# Tuning a minibinder against a Ktedonobacteria HTH protein

The target is an HTH cro/C1-type domain-containing protein from Ktedonobacteria, possibly a single domain of it.

Target sequence: MCERNKKLTLEQIRTLYHFDIPTLAAQAGVSTRTVYHTLLQKPAYKVDADKILAALSQYIGLQLSFDQVDIVTWEDYLFLWIVRASSEEPQVKESQLLDEFNFVYARDQKHATALAHAWLEHRPHLPHHYFTPCPEGLMIGDISIPGHVKADQ

Starting binder: MSDVERVIEFMEKFDKEDLEKLLKLLKKAKELSEKDERKARDVMGYAKALAMPVLLERYGGEGIKVNEIDFGSLSVEEIEELIEAAERLLKQ

Modelled complex:
């Protein structure tokens, strides 16, 4: 049997314990929209994530921690950024367009720019640079690439 | 230490499922390298994006160096080295 060393998402917890979303939100003191965002692994502020985790723990009768429940926060995560270097503006025909892509996990665009700096300097023939955040991640065929990672260990 | 050696060292830390996914991408990049060099570079970018969360999440500051590796610049010979290493690790 393959070993699994991952946290459970809030949606996975919901399938196990079937908590009521409006009730959880009321107990946490946050909007139902905030709870839905965390179910979809969209970033939340840490203060709201703390409230949701505390309310969830009380709701199901187990002491849960962020080591066990994967709630994405703006404060504790790096997000996937697609860095595109291009020879032309976007309207140029694809057959004449030269593109190269790099991927970095960064807190924001300024951080992503710093991480990609050397890569971009090695490509002076590709002077048009585009930075796109992908906090939800990417699917390449059947391969899922996470949109976020916690790098505080 | 070369970029290839660093990637092989990183592969030693992957579980089997992640390593199998990485191997699929490496093989696709090798296949494309003689037919469509641009697409081969794109696939190597995807390989990097797949590897980074494993290393950043599990190894923090020491794994952060993977952000600096330019997978798209690896030669066909270097990609073949990565494929051979991944296959070896999967058999053990």
């Amino acid at each position: 049997m393959c070993e699994r060393n991952k946290k459970l998402t809030l949606e996975q917890i919901r399938t196990l314990y079937h908590f009521d979303i409006p009730t959880l939100a009321a107990q946490a003191g946050v909007s139902t929209r905030t709870v839905y965002h965390t179910l979809l692994q969209k970033p939340a502020y840490k203060v709201d994530a703390d409230k949701i985790l505390a309310a969830l723990s009380q709701y199901i009768g187990l002491q849960l921690s962020f080591d066990q429940v994967d709630i994405v926060t703006w404060e504790d995560y790096l997000f996937l950024w697609i860095v595109r270097a291009s020879s032309e503006e976007p309207q140029v025909k694809e057959s004449q367009l030269l593109d190269e892509f790099n991927f970095v996990y960064a807190r924001d665009q300024k951080h992503a720019t710093a991480l990609a700096h050397a890569w971009l300097e090695h490509r002076p023939h590709l002077p048009h640079h585009y930075f796109t955040p992908c906090p939800e991640g990417l699917m390449i065929g059947d391969i899922s690439i996470p949109g976020h990672v916690k790098a505080d260990q | 230490m070369s970029d290839v050696e660093r990637v092989i060292e990183f592969m030693e830390k992957f579980d089997k499922e992640d390593l199998e996914k990485l191997l699929k991408l490496l093989k696709k990049a090798k296949e494309l390298s003689e037919k469509d060099e641009r697409k081969a570079r794109d696939v190597m970018g995807y390989a990097k994006a797949l590897a980074m969360p494993v290393l950043l999440e599990r190894y923090g500051g020491e794994g952060i160096k993977v952000n600096e590796i330019d997978f798209g610049s690896l030669s066909v010979e270097e990609i073949e080295e990565l494929i051979e290493a991944a296959e070896r690790l999967l058999k053990q």

Every structure and binding effect here is a computer prediction, and none has been measured.

## Along the binder's second and third helices

The first mutant is L25→Y/R38→F/Y59→K. In the parent, here the starting binder, helix 2's L25 rests against target I143. On helix 3, R38 hydrogen-bonds to the backbone of target L97, and Y59 has no lasting partner. Would you call the result a stronger or weaker binder?

Much weaker, the prediction says. The mutant finds no reliable placement on the target. Phenylalanine cannot supply arginine's hydrogen bond, which may be part of the cost.

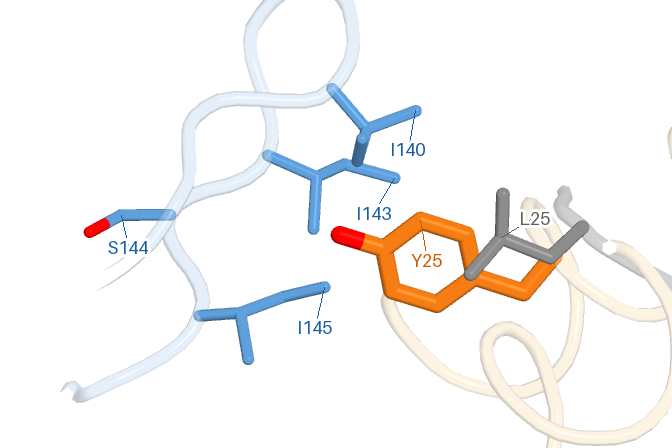
L25→Y laid onto the parent's pose near target I140, I143 and I145, with the old side chain gray, the new one orange and the target blue. Here and below, any dashes link polar atoms that lie close in one sampled model; the text counts only contacts that most of the models share.

R38→I/Y59→N replaces the same arginine that reaches target L97 and the same unengaged tyrosine. Does the binder attach better than before?

No, it is predicted to attach less well, again with no trustworthy pose. Both mutants make position 38 hydrophobic, but both also remove Y59, so either site could be responsible.

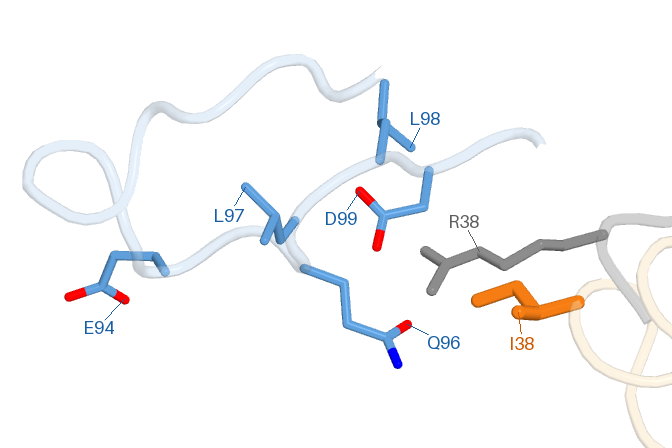
R38→I beside target Q96, L97, L98 and D99.

K24→E/R58→E reverses two binder charges. K24 only grazes target D142, and R58 makes no consistent contact. Does this mutant outperform the parent?

No, it is expected to underperform, and its binding mode is uncertain. A glutamate near the acidic D142 could plausibly be repelled.

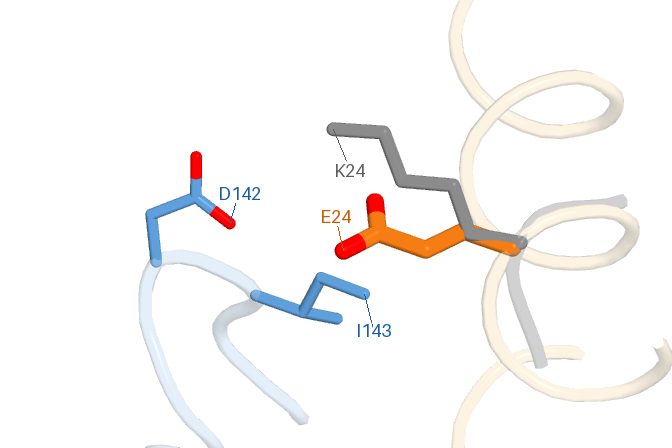
K24→E near target D142 and I143.

## The target's aromatic face and the patch around V149

Suppose we swap in Y46→W/D70→S. Binder Y46 lies against target F103 and I140. D70, in a binder loop, hydrogen-bonds to and touches target W119 and forms a salt bridge with R123. Would that be an upgrade?

No, it is a large predicted downgrade, with no convincing complex. Serine gives up the charge pairing, and tryptophan may be too bulky for the tyrosine's space.

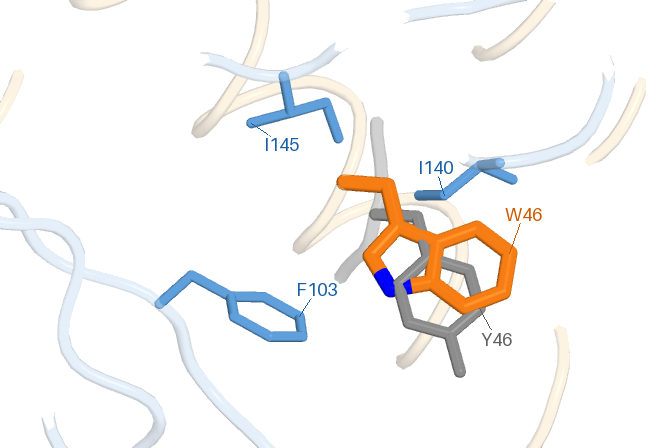
Y46→W among target F103, I140 and I145.

D42→I/L56→M changes helix 3, where D42 brushes target F101 and L56 sits against target Y105 and V149. Is it tolerated without loss of affinity?

Yes, and predicted affinity even improves, so this becomes the parent. I42 now presses against F101, while M56 keeps V149 but lets go of Y105. Elsewhere, binder R38 gains a salt bridge with target D99, K24 reaches target I143 and Y46 reaches target L138, though L50 slips off I143. Trading a charge for a hydrocarbon beside an aromatic ring is a likely benefit, but neither swap is tested alone.

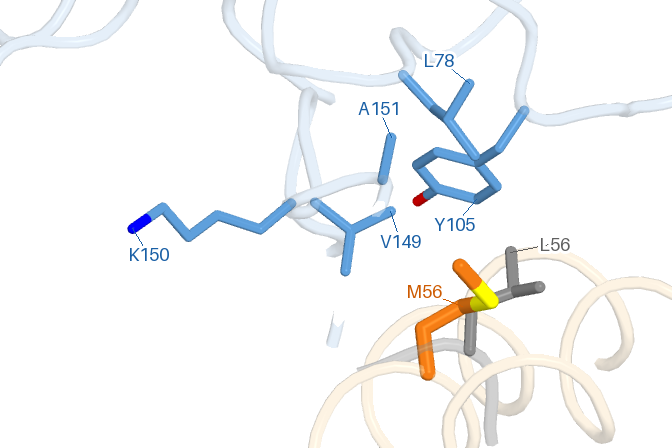
L56→M near target L78, Y105 and V149.

Next comes G45→M/M56→I. Binder G45, with no side chain, scarcely meets target F103, and M56 leans on target V149. Is complex formation favoured or disfavoured?

Favoured, by the prediction, and both swaps join the parent. M45 spreads across target N102, F103 and W119, and I56 fits against L78, Y105 and V149. Binder M52 picks up target V104, while Y46 loses L138 and A49 loses a backbone hydrogen bond to Y105. The gain probably comes from filling unused hydrophobic space, and methionine also suits a helix better than glycine.

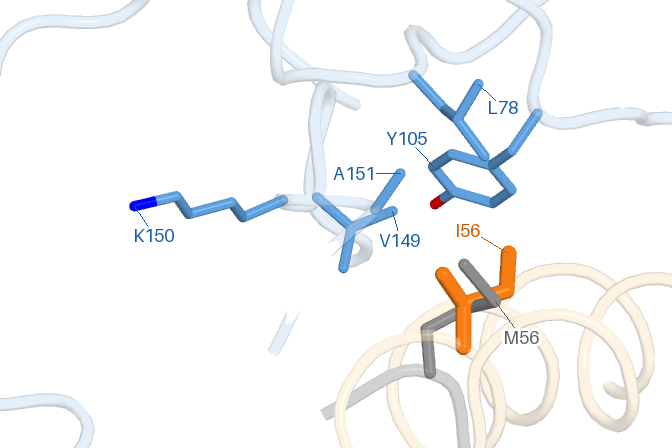
M56→I near target L78, Y105 and V149.

Consider R38→H/P53→Q/I56→W. Binder R38 pairs with target D99, P53 nestles among target Y105, P146 and V149, and I56 touches L78, Y105 and V149. Stronger or weaker?

Far weaker in the model. H38 touches D99 and hydrogen-bonds to its backbone, but the salt bridge is gone. Q53 loses V149 and W56 loses Y105, although binder D70 comes to rest on target W119. This nonpolar patch seems to prefer compact side chains to a polar amide or a broad ring.

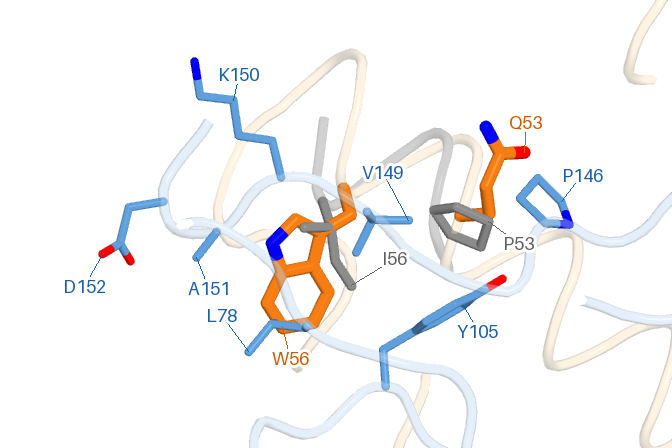
I56→W and P53→Q near target L78, Y105, P146 and V149.

A49→M/P53→V alters the middle of helix 3. A49 tucks against target F103 and I145, and P53 against Y105, P146 and V149. Does the binder hold on better?

No, its predicted grip is much poorer. M49 adds target I140, but V53 keeps only P146 of its old partners while picking up I145. Binder M45 also loses target W119, and Y46 loses F103. A larger residue at 49 may prop the helix away from the surface, and removing proline may change its shape.

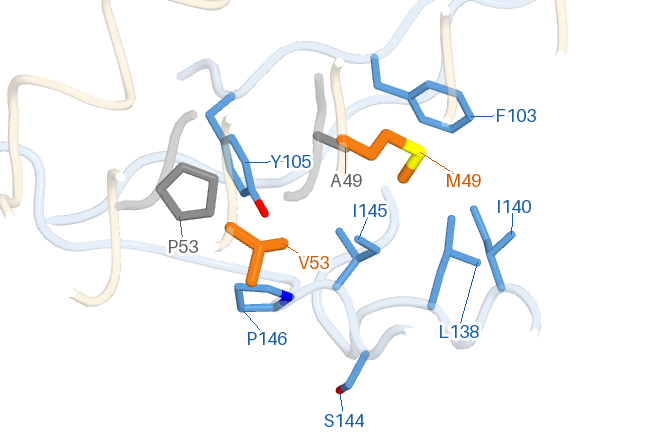
A49→M and P53→V near target F103, Y105, I140, I145 and P146.

In M45→R/Y46→Q/N67→L, the outgoing M45 covers target N102, F103 and W119, Y46 meets F103 and I140, and helix 4's N67 touches L115. Does this mutant beat the parent?

No, it is computed to fall far behind. R45 and Q46 keep the old partners, and both R45 and binder R41 form salt bridges with target E100. But R45 also sits close to the positive target R123, and L67 has no stable contact. Binder R38 trades its D99 salt bridge for a backbone hydrogen bond and simple contact, and K48 loses its hydrogen bond to target N102. New charge pairs apparently cannot offset these losses, the repulsion and polar groups on an aromatic surface.

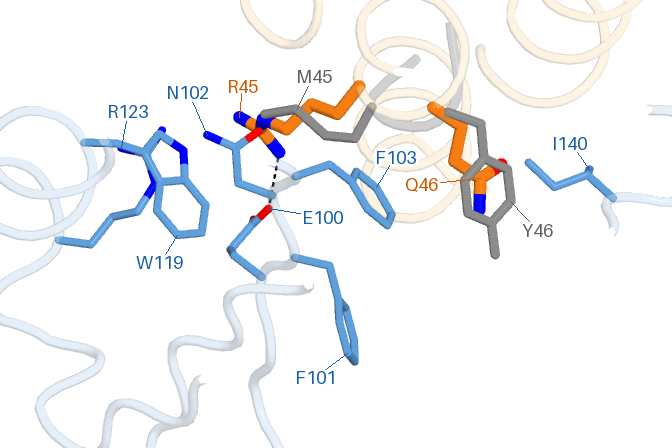
M45→R and Y46→Q near target E100, F103, W119, R123 and I140.

Suppose we make M52→K/N67→Q, where binder M52 lies over target V104 and Y105 and N67 meets target L115. Is that an upgrade?

No, the prediction is a steep downgrade, with no dependable pose. Burying lysine's charge against nonpolar side chains would be costly, though the longer amide at 67 could also contribute.

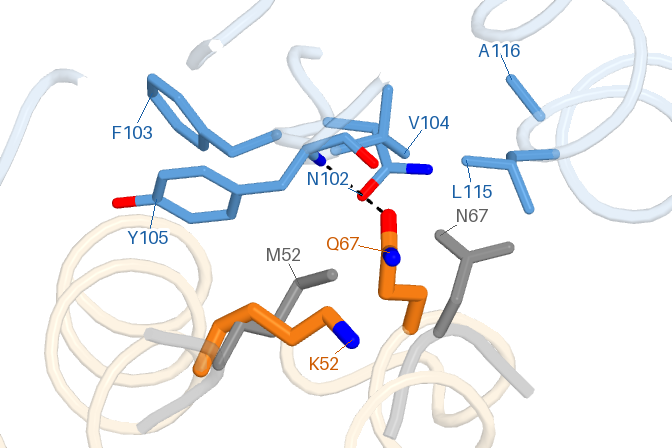
N67→Q and M52→K near target V104, Y105 and L115.

## Target I143, W119 and the C-terminal tail

L25→Y/Y46→R/L50→F works near the target's cluster of isoleucines. Binder L25 touches target I143, Y46 touches F103 and I140, and L50 just skims I143, S144 and I145. Is affinity preserved?

No, predicted affinity is lost. The binder shifts, with Y25 still on I143, F50 only grazing it, and R46 holding I140 but not F103. The salt bridges from binder K24 to target D142 and from R38 to D99 break. New contacts from binder R41, N67 and D70 to target E100, Y105 and W119, respectively, do not compensate. Losing the ring at 46 is a plausible cause.

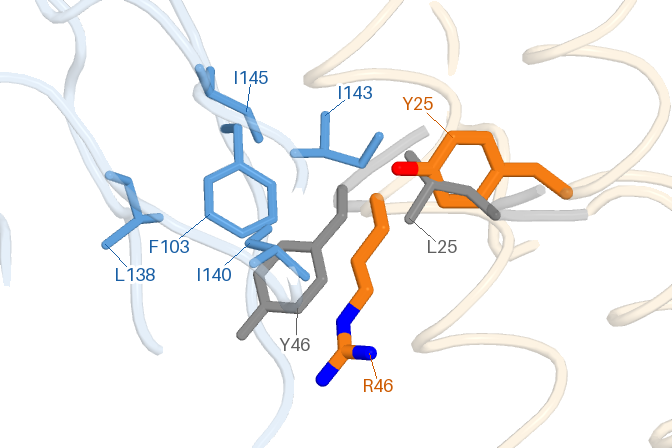
Y46→R and L25→Y near target F103, I140 and I143.

Now take M45→W/E57→Q/D70→Y. Binder M45 spans target N102, F103 and W119, E57 lightly brushes target R4, V149 and K150, and D70 pairs with R123. Is the complex favoured or disfavoured?

Strongly disfavoured in the calculation, which settles on no credible arrangement. Two big rings may crowd the area around W119, and tyrosine cannot replace the salt bridge.

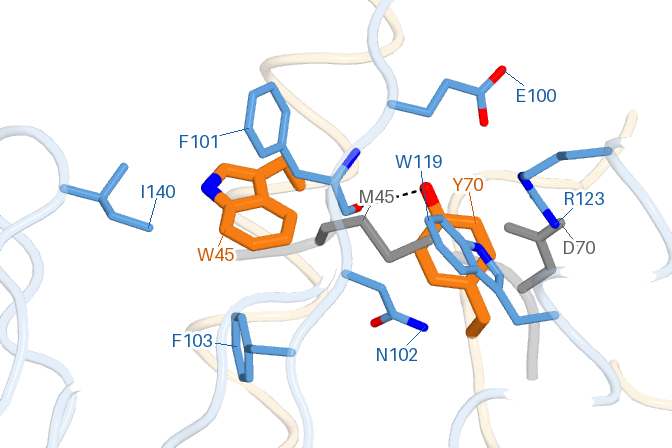
M45→W and D70→Y near target F103, W119 and R123.

L50→I/D70→N keeps both side chains about the same size. Binder L50 sits at the fringe of target I143, S144 and I145, and D70 pairs with target R123. Would you expect stronger or weaker binding?

Much weaker, according to the prediction. I50 meets I143 and N70 meets target W119, but the salt bridge disappears. Every mutant lacking D70 fares badly, which suggests its charge matters, although each carries other swaps too.

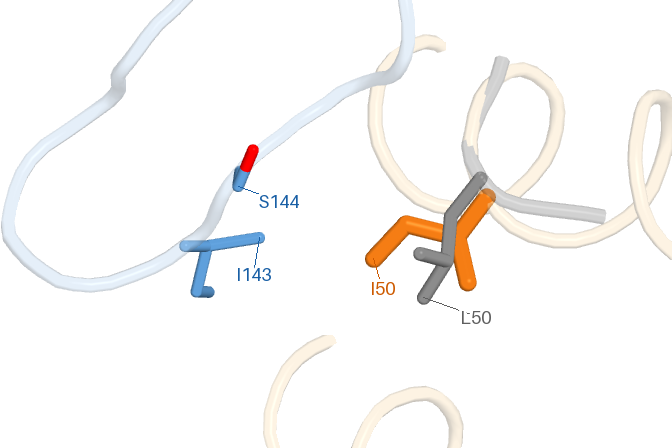
L50→I beside target I143 and S144.

With L50→F/E57→R/Q92→E, we again replace the leucine skimming target I143, S144 and I145, and the glutamate brushing target R4, V149 and K150. The binder's terminal Q92 has no regular partner. Does it attach better?

Yes, it is predicted to attach better, and all three swaps carry forward. F50 settles against I143, R57 makes a backbone-to-backbone hydrogen bond with target D152, and E92 stays unengaged. The ring may bridge a gap that leucine leaves open, though it did not in the earlier, shifted mutant. The bond at 57 uses no side-chain atoms, so the contacts do not explain why arginine would help.

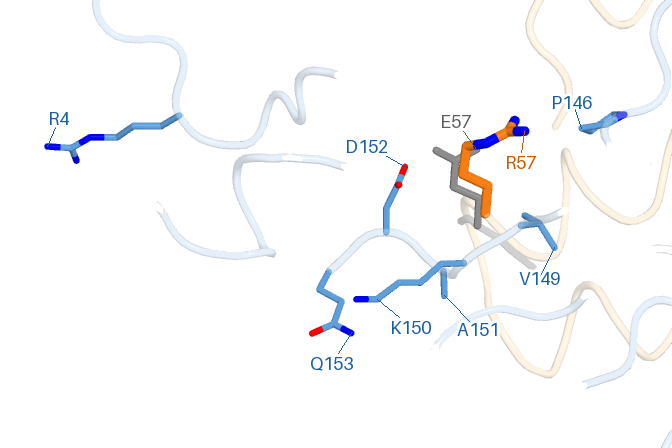
E57→R near target R4, V149, K150 and D152.

K24→R/F50→L/I56→L restores two starting leucines. Binder K24 pairs with target D142 and touches I143, F50 also touches I143, and I56 meets L78, Y105 and V149. Does this mutant outperform the parent?

No, it underperforms in the prediction. R24 keeps lysine's contacts, but L50 retreats to the fringe, L56 misses L78, and binder R57 loses its bond to target D152. Looser packing at 50 and 56 is the likely reason.

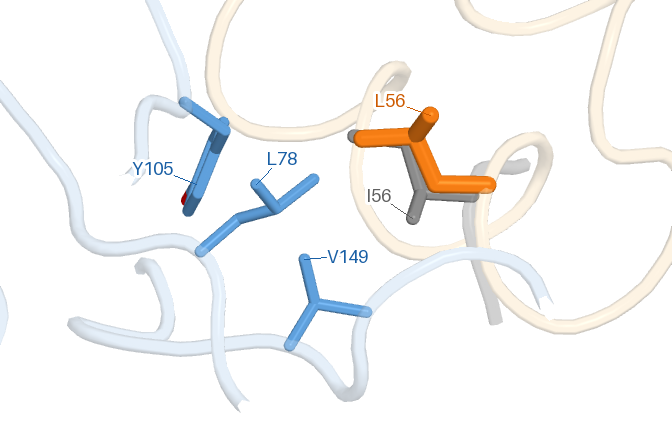
I56→L near target L78, Y105 and V149.

## The whole interface

The best design carries D42→I/G45→M/L50→F/L56→I/E57→R/Q92→E. It is predicted to bind far better than the start, with a confidently modelled interface.

Final binder: MSDVERVIEFMEKFDKEDLEKLLKLLKKAKELSEKDERKARIVMMYAKAFAMPVLIRRYGGEGIKVNEIDFGSLSVEEIEELIEAAERLLKE

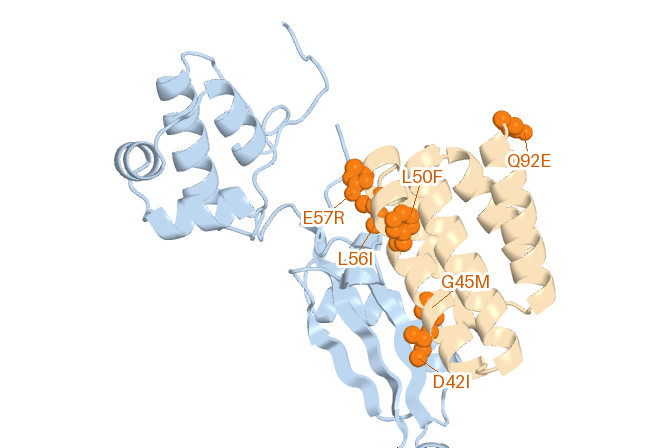
The final complex, with the target pale blue, the binder pale orange and side chains that differ from the start as orange spheres.

Since swaps came in groups, preferences at single positions are inferences. The predictions favour a largely hydrophobic face on the binder's helix 3: flexible methionines at 45 and 52 over the target's N102 to Y105 strand, tyrosine at 46 against F103 and I140, and small A49 and P53 in between. Isoleucine at 56 reaches target L78, Y105 and V149, while binder K21, K24, L25 and F50 gather around target I143. I42 arrived with a gain, but is not among the final contacts.

Around this core, the predictions favour keeping the salt bridges from binder K24, R38 and D70 to target D142, D99 and R123, respectively, and the hydrogen bonds from K48, R57 and N67. They argue against positive charges at 45, 46 or 52, tryptophan at 45, 46 or 56, enlarging A49, replacing P53 and giving up those charge pairs.